User: The target is a NUDIX hydrolase from Paracoccaceae: MSRLSGSKMPSYSAKAGRLWGFLTRRLVSKQKRGLPSQCGALCWREVGGRKEVLLITSRESGRWIIPKGWPMKGKTLAEAAAQEAWEEAGVRGVVHSTSVGRFRYVKRPRSLAATEVEVTVFPLHVHEEHDDFPERGEREKMWVAPRDAAQLVDNPSLRALLASFG

The starting minibinder is: MARDIDRIARMKDGTLVINLEAFLAYARSKDMSAAEIERFVSKILRKFGVTPDTRVTVTTGGGTTELRPRNLLLYMLLKLRDAREAQ

In silico complex, binder last:
């Protein structure tokens, strides 16, 4: 019989608080718009006169994506996209406030019905790359030509967006 | 081959570190085919005892690329193609 051991389990209030905050933000976003809405950063740079874009792997599936996350209180969507690029990939630069497009993906919780999420994408011209950043070591990241990024991602609408960027 | 590998790759704190510029210079000097690149990458992975969980860092003049070993060959082939097209 499993013992209730508070000392070995994560603190209910601390872990539950972060989980509840995460879940609440997602549920509120869905109620307001019908579709949950995220923002993403199309990070780009020039090397030798050629454009490159930055891909990272998702934590759960390991598939190639761009940096993305939920809206942040007190920030525009473009600013939140830039913050996600910093947190997930350690890059900084100038984010453009005009979106380059959107893509949708399906989130499949193991025990729940799939949820479609829309991501609004903002171009981020990268000027700095840092070795010390919040999610260092948690994801692969790779600078590639836009045409290669398009072939590496699985999502058809993200693929189209990356292909048109080059 | 073994001496050339040491100019291109090293192990640091459990991370395989690859110098992209050194790799590109070597591959250009030998006019390496895709098959030769595949064998070269395989030799690097074997030499350093790389496992699927080994972190790989590929250093460049403009930043770093951080990979798992399974993506290294693809990345190096893409960068070699890019280098050849820039000529």
């Amino acid at each position: 019989m499993s013992r209730l051991s508070g000392s070995k389990m994560p603190s209910y209030s601390a872990k539950a608080g972060r989980l509840w905050g995460f879940l609440t933000r997602r549920l509120v976003s869905k109620q307001k718009r019908g579709l949950p809405s995220q923002c993403g950063a199309l990070c780009w740079r020039e090397v030798g006169g050629r454009k490159e874009v930055l891909l990272i792997t998702s934590r759960e599936s390991g598939r190639w994506i761009i940096p993305k996350g939920w809206p942040m209180k007190g920030k525009t969507l473009a600013e939140a996209a830039a913050q996600e690029a910093w947190e997930e990939a350690g890059v900084r630069g100038v984010v453009h406030s005009t979106s380059v497009g959107r893509f949708r993906y399906v989130k499949r919780p193991r025990s729940l019905a799939a949820t479609e999420v829309e991501v609004t994408v903002f171009p981020l011209h990268v000027h700095e790359e840092h070795d010390d950043f919040p999610e260092r070591g948690e994801r692969e990241k790779m600078w590639v030509a836009p045409r290669d990024a398009a072939q590496l991602v699985d999502n058809p609408s993200l693929r189209a967006l990356l292909a048109s960027f080059g | 081959m073994a001496r050339d590998i040491d100019r291109i790759a090293r192990m640091k704190d459990g991370t395989l570190v690859i110098n992209l510029e050194a790799f590109l210079a070597y591959a250009r000097s030998k006019d390496m085919s895709a098959a030769e690149i595949e064998r070269f990458v395989s030799k690097i992975l074997r030499k350093f005892g790389v496992t699927p969980d080994t972190r790989v860092t590929v250093t460049t003049g403009g930043g770093t690329t951080e990979l798992r070993p399974r993506n290294l060959l693809l990345y190096m082939l893409l960068k070699l193609r890019d280098a050849r097209e820039a000529q």

Expert: All structures and binding effects discussed here are computed predictions, not laboratory measurements.

User: Binder K79, in helix 4, forms a salt bridge with target E52 and a hydrogen bond to the backbone of target W143. Can you tell me whether K79E damages the interface?

Expert: Yes, predicted binding suffers badly, and the binder no longer has a reliable placement. Glutamate cannot donate that hydrogen bond and would probably repel target E52. The starting design remains the parent, the one to which further edits are made.

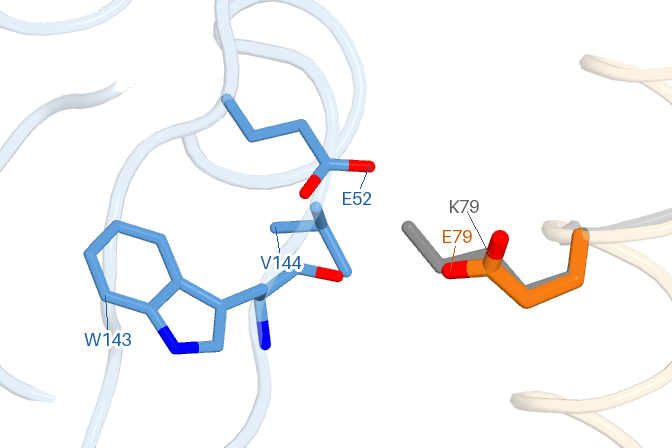
K79E laid onto the parent's pose, with the old side chain gray, the new one orange, and target E52, W143 and V144 blue. Each close-up shows one of several predicted models, with close polar atoms joined by dashes; the text follows the consensus of the predictions, so the two can differ.

User: Binder F48, in helix 3, has no consistent contact with the target. Categorise F48Y: affinity-enhancing, affinity-reducing, or affinity-neutral.

Expert: Affinity-neutral, by prediction. Y48 makes no lasting contact either, so the added hydroxyl presumably matters little to the interface. The parent keeps F48.

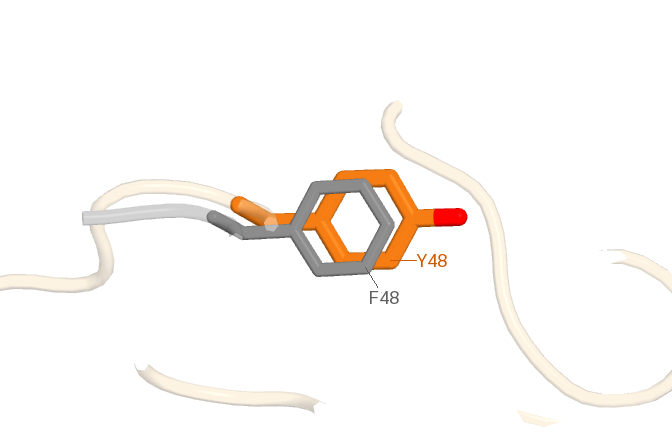
F48Y, with no target residue near enough to be drawn.

User: Binder T65, in strand 4, rests against target M142. Would T65I help or hurt the interaction?

Expert: It is predicted to hurt greatly, leaving no clear binding arrangement. Isoleucine keeps threonine's branching but replaces its hydroxyl with a larger, nonpolar group, so the site may need the hydroxyl or lack the room. T65 stays.

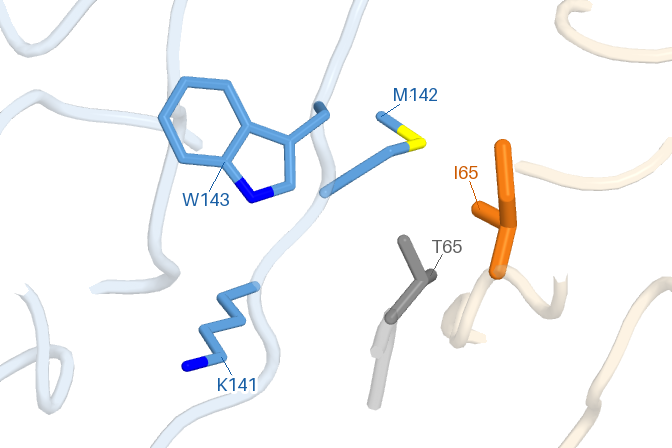
T65I beside target K141, M142 and W143.

User: Binder L67, also in strand 4, nestles against target W64 and M142. Does L67Q damage the interface?

Expert: Yes, modelled binding is far worse than the parent's, and the docking becomes uncertain. Tryptophan and methionine offer a greasy surface, probably a poor place to bury a polar amide. The edit is dropped.

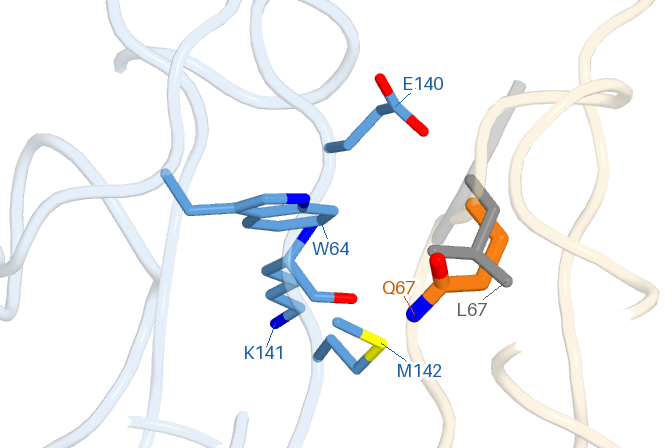
L67Q laid onto the parent's pose, with target W64, E140, K141 and M142.

User: How would you categorise L67I, at that same contact with target W64 and M142?

Expert: Strongly affinity-reducing in the prediction, with no dependable pose. Isoleucine is hydrophobic and the same size as leucine but branches nearer the backbone, which suggests that shape matters here as well as greasiness. L67 stays.

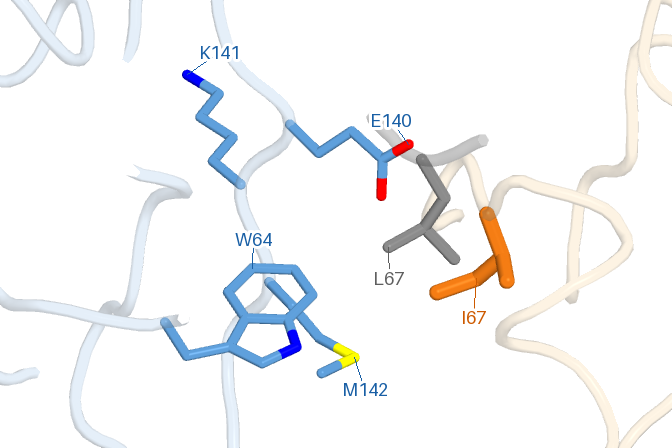
L67I near target W64, E140, K141 and M142.

User: Binder loop residue R68 lies against target E140 and hydrogen-bonds to it through its own backbone. Would R68E help or hurt?

Expert: Hurt, severely, according to the model, which cannot settle on a complex. Glutamate could in principle keep a backbone bond, so the likelier problem is a negative charge beside target E140. The parent retains R68.

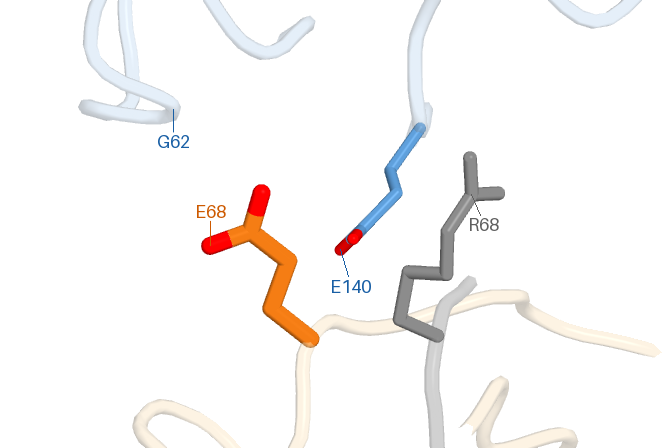
R68E with target G62 and E140.

User: Binder D82, in helix 4, sits near another negative charge, target D148. Can you tell me whether D82N damages the interface?

Expert: Yes, binding is expected to suffer, and the binder's position becomes doubtful. Removing a repulsion ought to help, so that contact does not explain the result. Possibly the aspartate also attracts nearby target R147. D82 is kept.

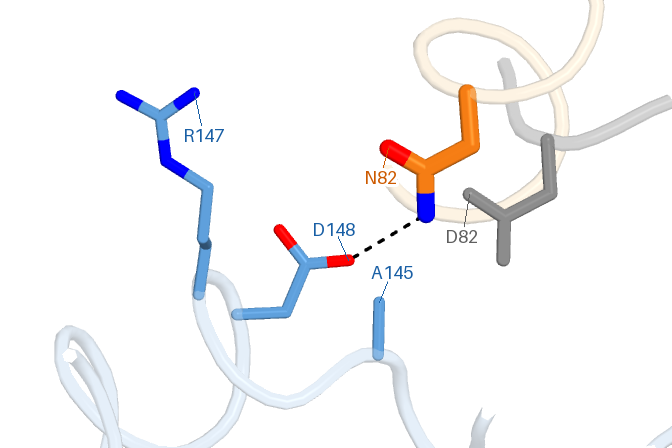
D82N near target A145, R147 and D148.

User: Binder R55, in a loop, touches target G137 and hydrogen-bonds to its backbone. Is R55F affinity-enhancing, affinity-reducing, or affinity-neutral?

Expert: Affinity-enhancing, as modelled. F55 gives up the hydrogen bond but lies along target G137, R139 and E140. A flat ring covering more of this target loop may be worth more than a flexible arginine's polar contact. This design becomes the parent.

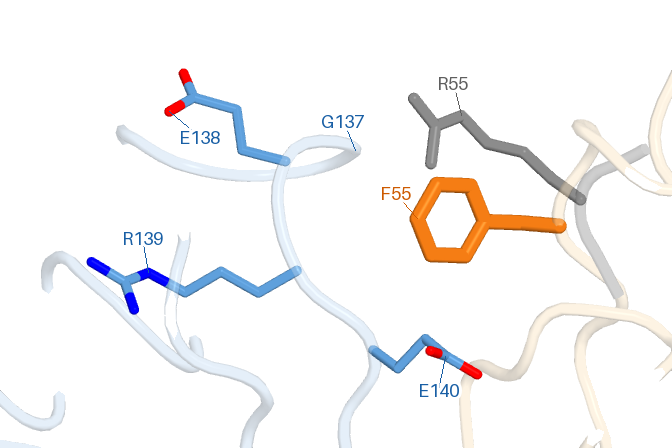
R55F alongside target G137, E138, R139 and E140.

User: Binder L78, in helix 4, leans on target D148. Would L78G help or hurt the interaction?

Expert: It is predicted to hurt a great deal, and no trustworthy pose emerges. Glycine removes the contacting side chain and tends to destabilise helices, and either could be responsible. The parent keeps L78.

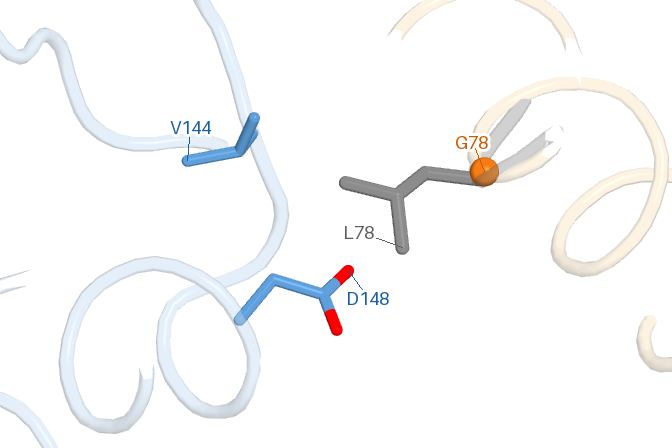
L78G laid onto the parent's pose, with target V144 and D148.

User: In the parent, binder R70 in helix 4 forms a salt bridge with target E140. Does R70F damage the interface?

Expert: No, predicted binding holds about level. F70 finds no stable partner on the target. Elsewhere, binder N71 now presses against target E140, while binder T65 loses a hydrogen bond to the backbone of target W143. The salt bridge seems dispensable, or the changes may offset each other. The edit is not carried forward.

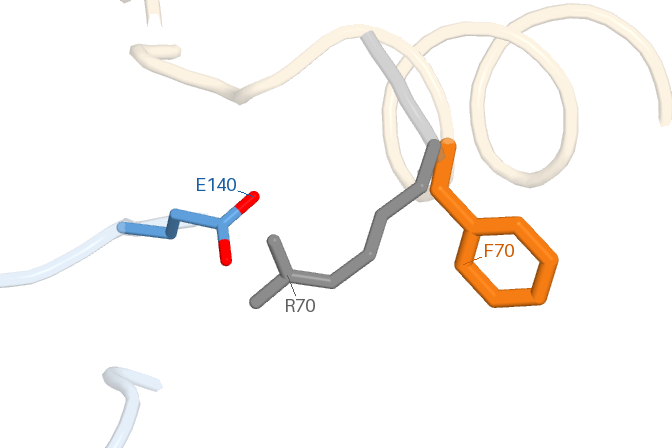
R70F with target E140.

User: Binder E66, in strand 4, forms a salt bridge with target R136. It also rests against target K141, and their backbones share a hydrogen bond. How would you categorise E66R?

Expert: Affinity-enhancing, by prediction. R66 keeps the backbone bond but loses the salt bridge and the packing, and it puts a positive charge near target R136. These contacts do not explain the gain. The design, carrying R55F and E66R, becomes the parent.

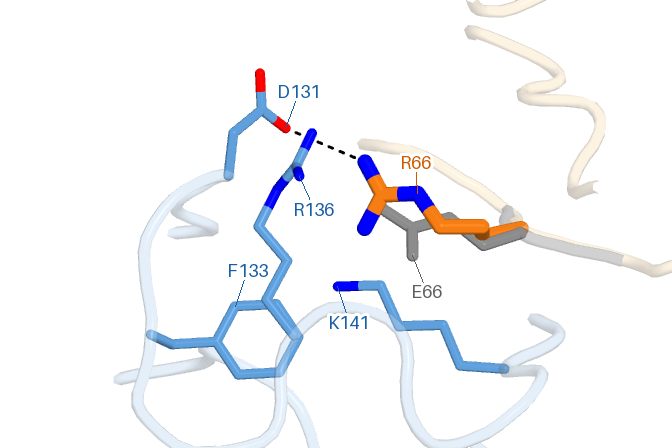
E66R among target D131, F133, R136 and K141.

User: Binder L67 still sits against target W64 and M142 in this parent. Would L67R help or hurt?

Expert: Hurt, heavily, in the model, with no convincing placement of the binder. A long, charged side chain probably fits this nonpolar patch poorly. Taken with glutamine and isoleucine, it suggests a need for both leucine's shape and its chemistry. L67 stays.

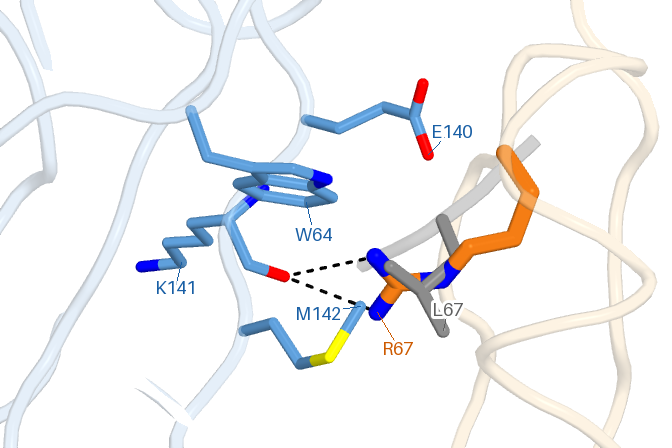
L67R near target W64, E140, K141 and M142.

User: Back in helix 4, binder L78 still contacts target D148. Can you tell me whether L78H damages the interface?

Expert: Yes, computed binding falls sharply, and the pose is unresolved. Histidine supplies bulk, but its rigid, more polar ring apparently cannot reproduce leucine's fit. The parent is unchanged.

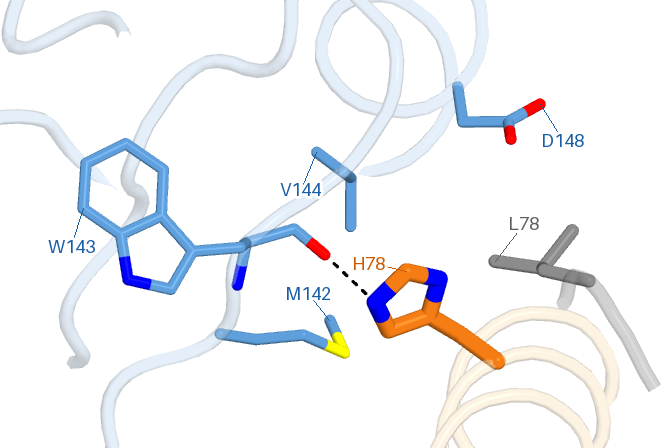
L78H with target M142, W143, V144 and D148.

User: Consider L78G again, at the same contact with target D148, now that the parent carries E66R. Which category does it fall into?

Expert: Strongly affinity-reducing, as predicted before. This time the binder can be placed, but G78 only grazes target D148. That supports the idea that leucine's packing matters, although a weakened helix could also contribute. The edit is dropped.

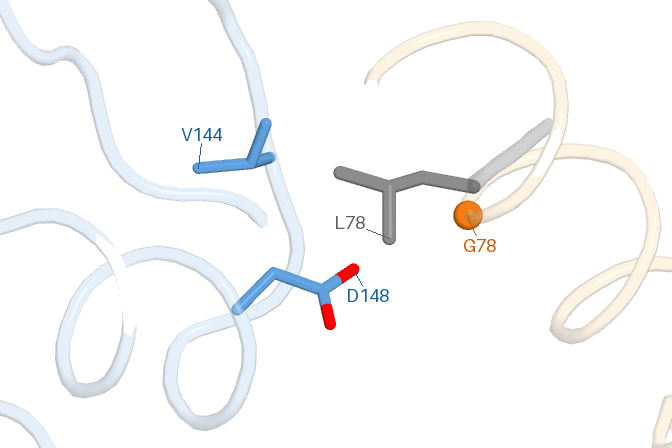
L78G beside target V144 and D148.

User: Binder T60, in strand 3, hydrogen-bonds to target R45. Would T60Y help or hurt the interaction?

Expert: Help, and by a large predicted margin. Y60 bonds to target R45 through its own backbone and settles against target V47, while binder G62 loses its backbone bond to R45. The gain plausibly comes from the aromatic ring covering the valine's nonpolar surface. This design becomes the parent.

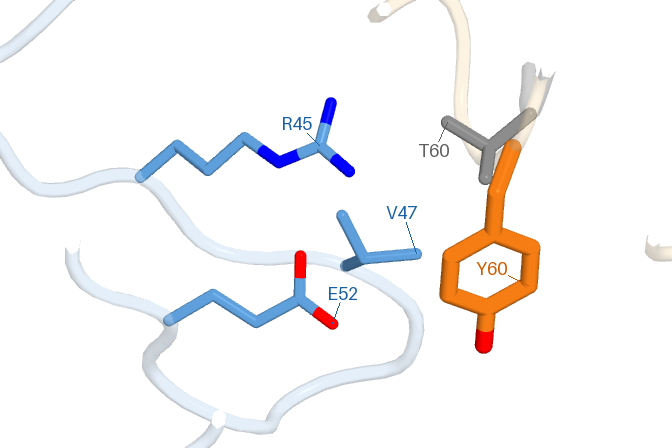
T60Y with target R45, V47 and E52.

User: Which design is best overall?

Expert: The one carrying R55F, E66R and T60Y, which has a confidently modelled interface and is predicted to bind far better than the start. Its sequence is: MARDIDRIARMKDGTLVINLEAFLAYARSKDMSAAEIERFVSKILRKFGVTPDTFVTVTYGGGTTRLRPRNLLLYMLLKLRDAREAQ

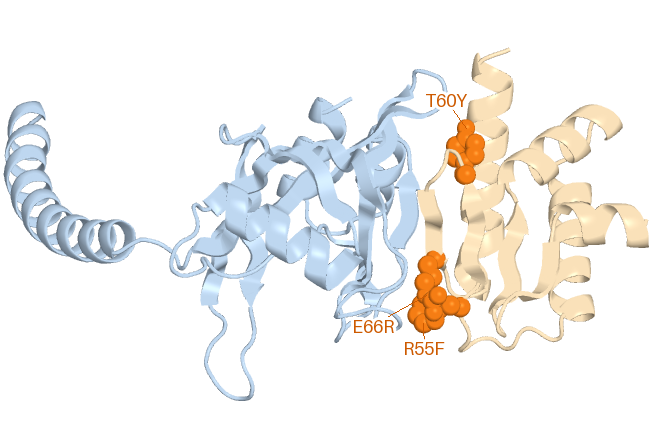
The final complex, with the target pale blue, the binder pale orange, and the side chains changed by R55F, T60Y and E66R as orange spheres.

User: What does this target want from a binder?

Expert: The predictions favor a binder whose strand 4 and following loop run along target E140 to W143, held by hydrogen bonds involving the backbone. Binder T65 and Y75 meet target M142, and binder L67 covers target W64 and M142. Fit appears strict at 65 and 67, where even isoleucine is a poor substitute. Position 66 keeps its backbone bond with either charge and does better as arginine, for unclear reasons.

In binder helix 4, they favor leucine at 78 against target D148, lysine at 79 facing target E52, and aspartate at 82, which forms a salt bridge with target R147 in the final model. Aromatic residues are favored where they add packing: F55 on the target's G137 to E140 loop, and Y60 on target V47. Edits whose new side chain makes no lasting contact, F48Y and R70F, bring no predicted gain.

The predictions argue against acidic residues at binder positions 68 and 79, polar or differently branched residues at 67, glycine or histidine at 78, and neutralising D82 merely because a like charge is nearby.